Mutating a minibinder against an Fe2OG dioxygenase domain-containing protein

The target was an Fe2OG dioxygenase domain-containing protein from Pseudomonadota.

Target sequence: MDLFGEIRHLKLNGGTVVYDPRPSLGLSPDLLMKRLSSELVWEQHKVRLHDTVIDQPRLSGWHGDIVHTYTTLAHNLHPEPWSPVLKQLRQRVSKLAKAPFNSMLANLYRNGADSIGWHSDNEEGLGTEPTIALISLGAERKFSLRRWDDHRSMCDIILEHGSLLIMSGMTQRYWQHAVPRTSAVTGARISLTFRQIDPVSGRSLKSVTHKEQSGTDP

Starting binder sequence: GKEEAAKILAQGVVDLAPPELKAKLARELKEGLEDPEKREEAKKFIKEVVDVFENVPGFDESIQEAAYEVKENASSDELFEAFVEALR

Modelled complex:
């Protein structure tokens, strides 16, 4: 019997999702949880609904290379530079996922009342077949995926402490994902979502930032 | 049935809504009870609120099942009445 758990390939029609419950991250999951809880800058962001705003039910922090923060990426977050711990983690995760990640969004789910609703990672700059790597730390949470065209076609997985989930291929085109609310969880969870942002997506002639408009834009 | 699903969904949204949104919902529903044109506006607003809550906070499993049933089988009038009841 293998006591370390096995890498799983989820059966998703039109999706490619691989789960490793115990990846080699270079630091223990417990140490990562402690350090990132205190070291990251956590903010609660908002969504506008007519003349009201709704707090997102989670805290977030965003890290990335500065060259990827041009305004055309339409981010509500101001990316922080990579800390030494995050730089090391990025290098490990990029190797495991075989993708050169340059952006990381951290989410803190303080307890089971915190959540993220149905969405796909399909923002401008990700391309048509993005590889997304997700590290989970702390309390276990259900991660749900559903077909965009048939919401009853679903797959659930429990994201364990220290685990890695890699979504790739056409997954973001055909599947949505969520972390549902649950009264069964009282502990906190950190997710770290690594992405590769196209460094030129915000550099079209019409979207060049002020830093780069000195004579380069026709 | 569809009426019970609408009640579950409405209560779930009301439970998650911040006070300012609850107050706006209450005003829209009150006006919609008094005026057929305002009723149609309230029904549209309710749909927008439900859509946002499915995506932004998301629903737990029981409320999500109710949302599927409402989408398939309930009228906007049934959902309106469910929100009136949830805010009483």
């Amino acid at each position: 019997m293998d006591l370390f758990g096995e890498i799983r390939h989820l059966k998703l029609n039109g999706g490619t999702v691989v789960y490793d419950p115990r990846p080699s991250l270079g630091l223990s999951p417990d140490l990562l949880m402690k350090r990132l809880s205190s070291e990251l800058v956590w903010e609660q962001h908002k969504v506008r609904l007519h003349d009201t705003v709704i707090d997102q039910p989670r805290l977030s922090g965003w890290h990335g290379d500065i060259v990827h923060t041009y305004t055309t990426l339409a981010h509500n977050l101001h990316p922080e530079p990579w800390s030494p711990v995050l730089k090391q983690l990025r290098q490990r995760v990029s190797k495991l996922a075989k993708a050169p990640f340059n952006s990381m969004l951290a989410n803190l789910y303080r307890n089971g009342a915190d959540s993220i609703g149905w969405h796909s990672d399909n923002e401008e700059g990700l391309g048509t077949e993005p590889t997304i790597a997700l590290i989970s730390l702390g309390a276990e949470r259900k991660f749900s995926l559903r077909r965009w065209d048939d919401h009853r076609s679903m797959c659930d997985i429990i994201l364990e402490h220290g685990s890695l989930l890699i979504m790739s291929g056409m997954t973001q085109r055909y599947w949505q994902h969520a972390v549902p609310r649950t009264s069964a969880v009282t502990g906190a969870r950190i997710s770290l979502t690594f992405r590769q942002i196209d460094p030129v997506s915000g550099r079209s002639l019409k979207s060049v930032t002020h830093k780069e408009q000195s004579g380069t834009d026709p | 049935g569809k009426e019970e699903a609408a009640k579950i969904l409405a209560q779930g949204v009301v439970d998650l809504a911040p006070p300012e949104l609850k107050a706006k919902l209450a005003r829209e529903l009150k006006e919609g009870l008094e005026d057929p044109e305002k009723r149609e506006e309230a029904k549209k607003f309710i749909k927008e609120v439900v859509d946002v809550f499915e995506n932004v906070p998301g629903f737990d499993e029981s409320i999500q099942e109710a949302a599927y049933e409402v989408k398939e089988n309930a009228s906007s009038d049934e959902l309106f009445e469910a929100f009136v009841e949830a805010l009483r």

Every structure and binding outcome here was computed, and nothing was measured.

1. The starting binder, the first template, was altered by N55→H and Q64→Y. N55 had shared a backbone hydrogen bond with target G117, and Q64 had hydrogen-bonded to target W118. The predicted grip was greatly loosened. The variant could not be placed reliably on the target, so its contacts were unknown, and neither mutation could be singled out.

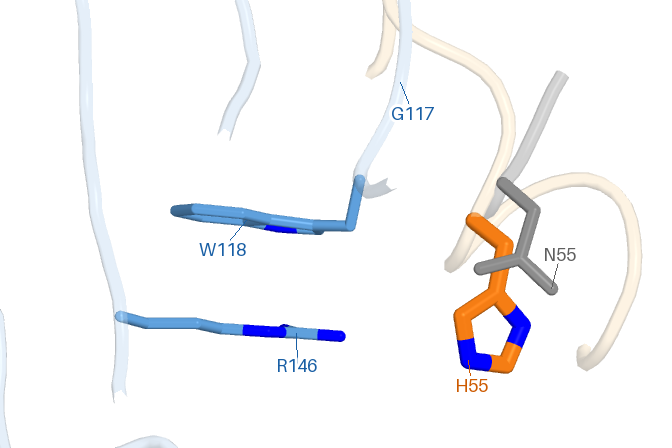
N55→H laid onto the template's pose, with the old side chain gray, the new one orange, and target G117, W118 and R146 blue. Dashes in these pictures mark polar contacts in a single prediction; the text counts only contacts that most of the models share.

2. Q64→Y was tried alone, replacing the helix 4 glutamine that bonded to target W118. Modelled engagement of the target waned sharply, and no dependable pose emerged. This mutation was enough to do the damage, perhaps because a rigid ring could not reproduce the slimmer amide's hydrogen bond.

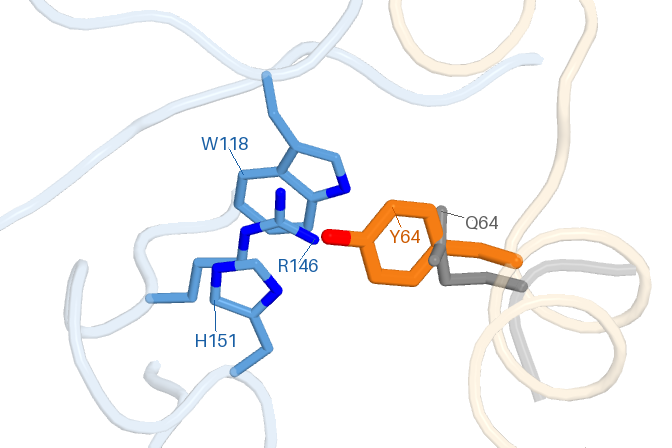
Q64→Y laid onto the template's pose, near target W118, R146 and H151.

3. N55→H was paired with D60→S. Binder N55 had bonded to the backbone of target G117, while D60, in a loop, had only grazed target R181. The pair was expected to weaken the complex severely. With no trustworthy arrangement of the two chains, there were no contacts to explain why.

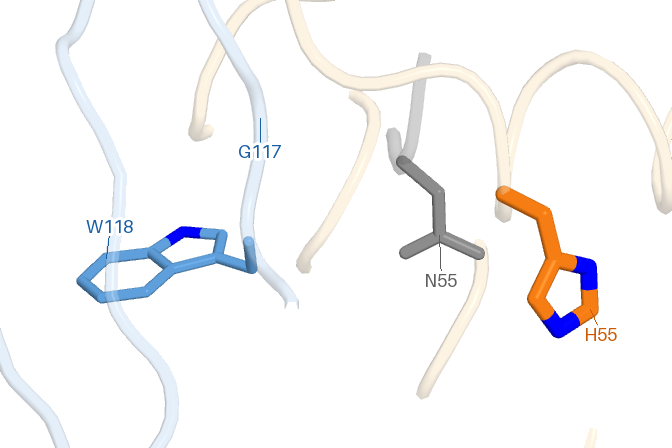
N55→H beside target G117 and W118.

4. L16→F changed a helix 1 leucine resting on target R181, and E61→L changed a helix 4 glutamate salt-bridged to target K142. Under these mutations, computed affinity moved far downward, and the binder's position became uncertain. Leucine cannot form a salt bridge, which may have mattered, but so might the larger ring at position 16.

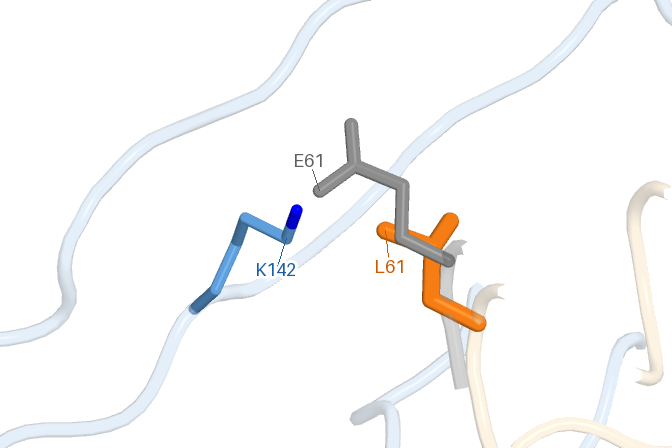
E61→L overlaid on the template's pose, with target K142.

5. The binder was altered by Y68→V in helix 4. The tyrosine had lain against target H151 and R152 and hydrogen-bonded to the backbone of H151. The modelled grip became much looser, with no convincing pose. Short, branched valine has neither the ring nor the hydroxyl, so it probably lost the packing and the bond together.

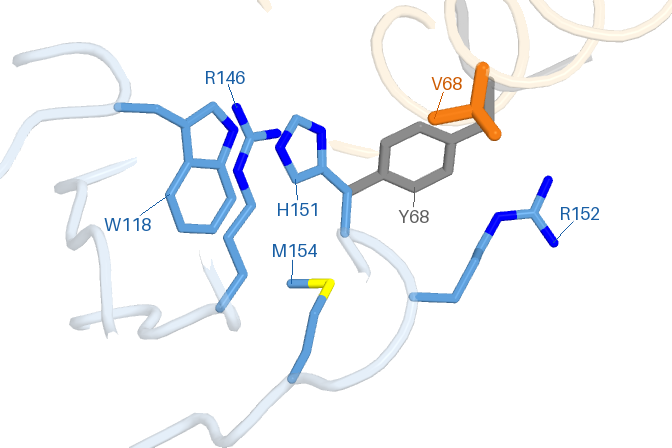
Y68→V overlaid on the template's pose, near target H151, R152 and M154.

6. K24→N replaced a helix 2 lysine salt-bridged to target D51, and N55→L replaced the backbone partner of target G117. Predicted engagement fell steeply, and the new contacts could not be established. Losing the charge pair was a plausible cause, though its effect could not be separated from the leucine's.

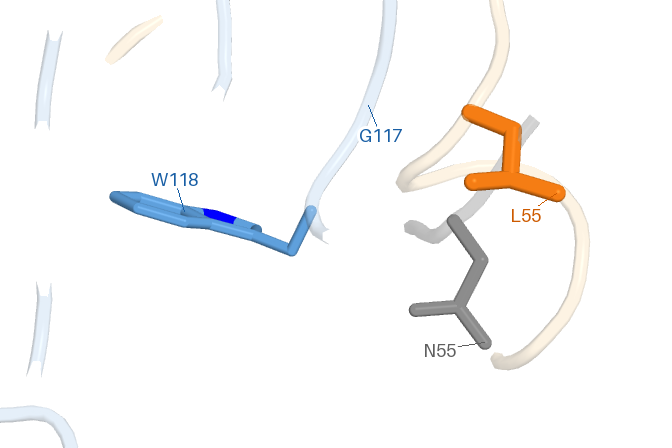
N55→L laid onto the template's pose, beside target G117 and W118.

7. L16→A shortened the side chain touching target R181, while F45→W enlarged the helix 3 ring lying against target H50. Together they were expected to weaken the complex greatly. No reliable binding geometry was found. Alanine may have left a gap, or tryptophan may have crowded its neighbours.

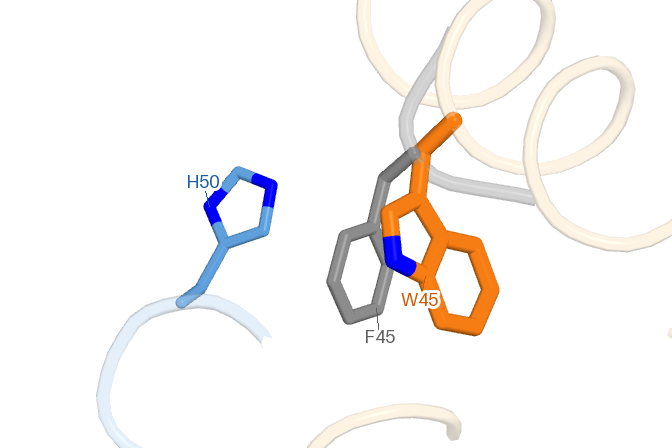
F45→W superimposed on the template's pose, with target H50.

8. N55→F and E61→W put aromatic rings where the binder had bonded to target G117 and paired with target K142. Computed affinity dropped a long way, leaving the pose unresolved. As in variant 4, the negative charge at position 61 was gone, a suggestive pattern, although both variants carried a second mutation.

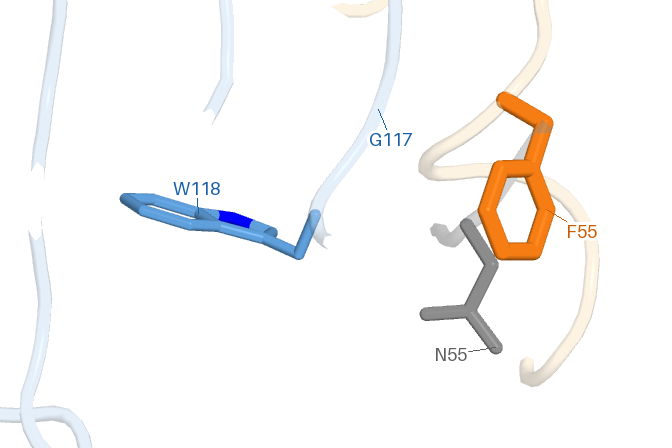
N55→F superimposed on the template's pose, beside target G117 and W118.

9. The binder was altered by D60→W alone, at the loop position that brushed target R181. Its predicted grip slackened drastically, and it could not be positioned with confidence. A light contact evidently did not mean spare room: the loop may have been unable to house so large a side chain.

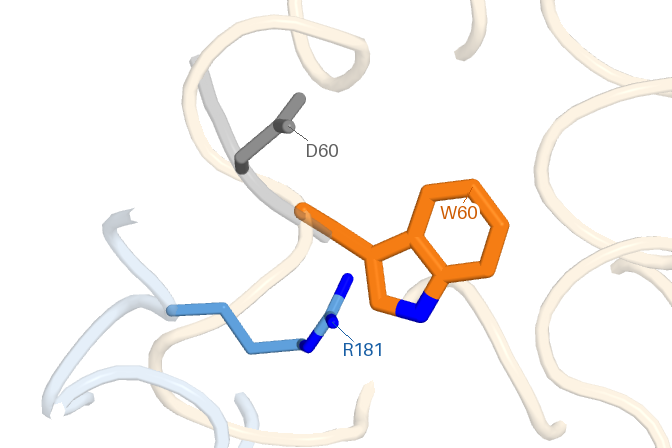
D60→W laid onto the template's pose, next to target R181.

10. E54→H replaced the helix 3 glutamate that formed a salt bridge with target R146. Modelled engagement waned dramatically, with no credible pose to inspect. Histidine is mostly uncharged at neutral pH, so the likeliest cause was the lost attraction to the arginine.

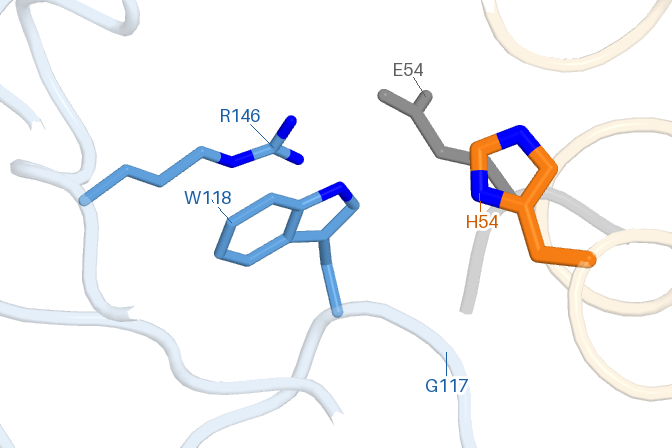
E54→H with target G117, W118 and R146.

11. P57→L changed a helix 3 proline that touched the target's own P57 and made a backbone hydrogen bond to target S115. The mutation was expected to strengthen the complex greatly, and this variant became the template. Leucine kept both contacts while the surrounding interface shifted. Binder L21 moved from target L49 to T52, binder V52 settled on target L49, and binder E48 gained packing against target H50. Binder F53 left target I54, and binder N55 lost its bond to target G117. Removing proline's rigid ring may have let the binder seat itself better.

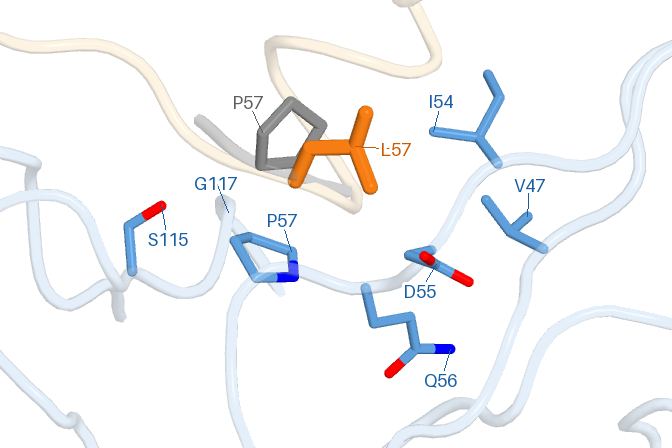
Binder P57→L among target I54, P57 and S115.

12. On the L57 template, E65→M and E69→R replaced two helix 4 glutamates, both salt-bridged to target R152. Predicted affinity hardly moved, and the template was retained. Neither new side chain held a lasting contact with the target. The two bridges apparently contributed little on balance, as often happens when water competes for charged groups.

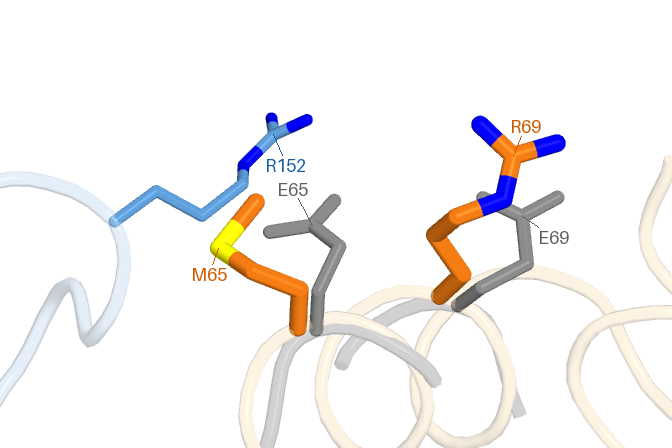
E65→M and E69→R near target R152.

13. The binder was altered by L21→W and V56→I. L21, in helix 2, had touched target T52, while V56, in helix 3, had rested on target V47 and shared a backbone bond with target G117. The computed grip was loosened severely, and both mutations were dropped. W21 spread across target L49, T52 and I54 and hydrogen-bonded to T52, and I56 kept valine's contacts. Binder E61 even gained contacts with target P180, R181 and T182. However, binder V49 came off target L49, and binder N55 lost a hydrogen bond to target R146. The added bulk may have shifted the binder into a poorer fit despite the new contacts.

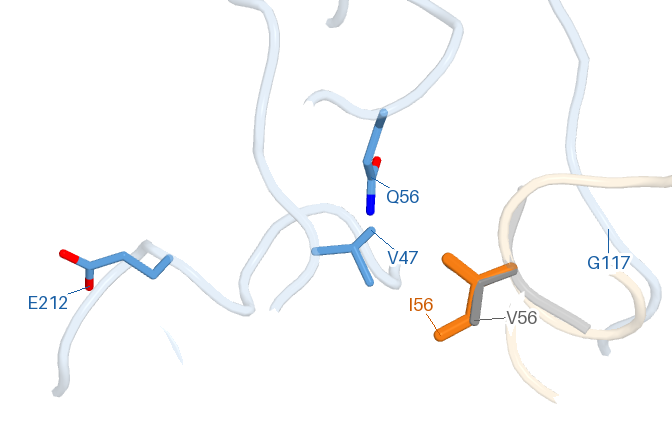
V56→I with target V47, Q56 and G117.

14. N55→Y was combined with D60→S. In the template, N55 hydrogen-bonded to target R146 and D60 leaned on target R181. Predicted engagement intensified, and this variant became the template. Y55 kept a bond to R146 and added packing against target W118, while S60 stayed on R181. Binder F45 also reached target L49, and binder E61 reached target P180. Tyrosine plausibly suited this spot by offering both a ring and a polar group, but the gain belonged to the pair.

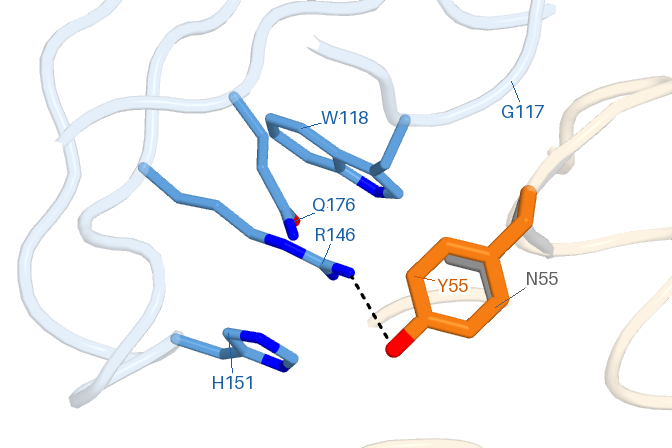
N55→Y with target W118, R146 and Q176.

15. Y55→H changed the ring touching target W118 and R146. E61→D shortened the glutamate that lay against target K142 and P180, salt-bridged to K142 and close to the like charge of target D156. The pair was expected to leave the complex about as strong, so the template stayed. H55 preserved tyrosine's contacts, and D61 kept only the salt bridge, while binder Y68 slipped off target M154. A polar ring and an acid apparently sufficed. H55 and S60 had fared badly together in variant 3, so their effect seemed to depend on the rest of the binder, possibly on L57.

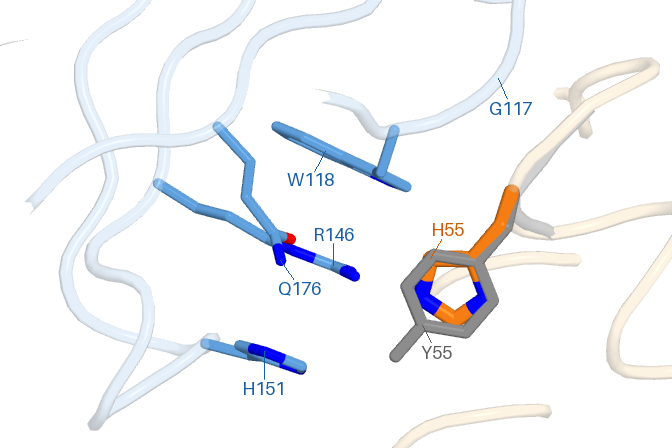
Y55→H with target W118, R146 and H151.

16. L57→M replaced the leucine that by now touched target I54 and P57 and still made a backbone bond to target S115. Under this mutation, modelled affinity stayed essentially level, and leucine was kept. Methionine held the same contacts and also reached target Q56, while binder V56 gained a backbone hydrogen bond to target R58. Either hydrophobic side chain seemed to fill the site adequately.

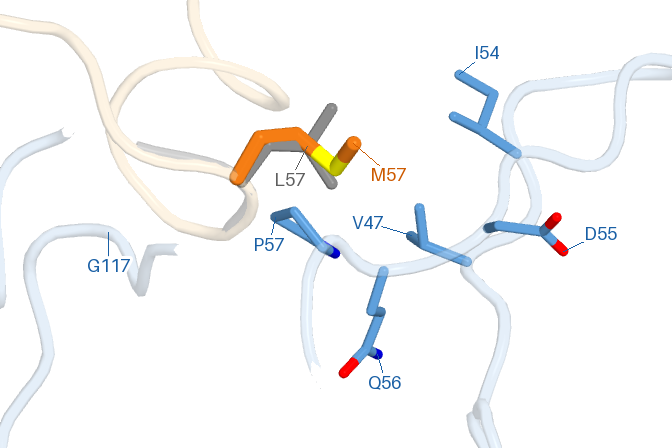
L57→M among target I54, Q56 and P57.

The best design was variant 14, which carried N55→Y, P57→L and D60→S. It had a confidently modelled interface and was predicted to bind far better than the starting binder.

Final binder sequence: GKEEAAKILAQGVVDLAPPELKAKLARELKEGLEDPEKREEAKKFIKEVVDVFEYVLGFSESIQEAAYEVKENASSDELFEAFVEALR

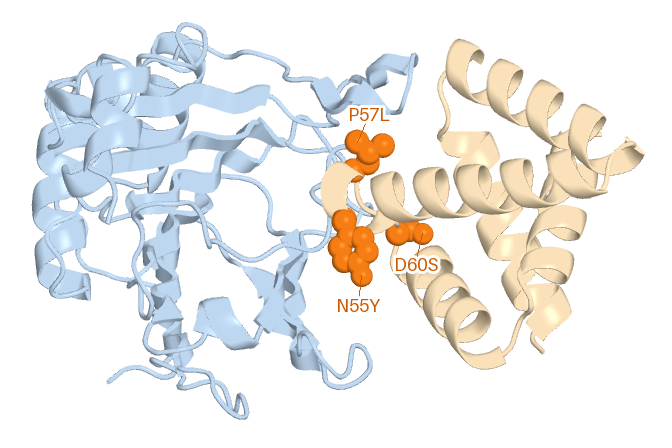
The whole final complex, with the target pale blue, the binder pale orange, and the side chains that differ from the start as orange spheres.

The predictions favored an interface centred on binder positions 54 to 57, which made backbone hydrogen bonds with target S115, G117 and W118. They favored an acid at 54 facing target R146, a polar ring such as tyrosine or histidine at 55 against target W118, and, most clearly, leucine or methionine in place of proline at 57. A small serine fitted the loop at 60, though its own contribution was never isolated. In helix 4, they favored glutamine at 64 for target W118, tyrosine at 68 for target H151 and R152, and probably an acid at 61 for target K142. The glutamates at 65 and 69 appeared replaceable.

The single mutations to avoid, at least on the starting binder, were E54→H, D60→W, Q64→Y and Y68→V. Paired mutations argued more tentatively for keeping binder K24 opposite target D51, and against resizing the binder's hydrophobic L16, L21, F45 and V56, even where a larger side chain touched more of the target.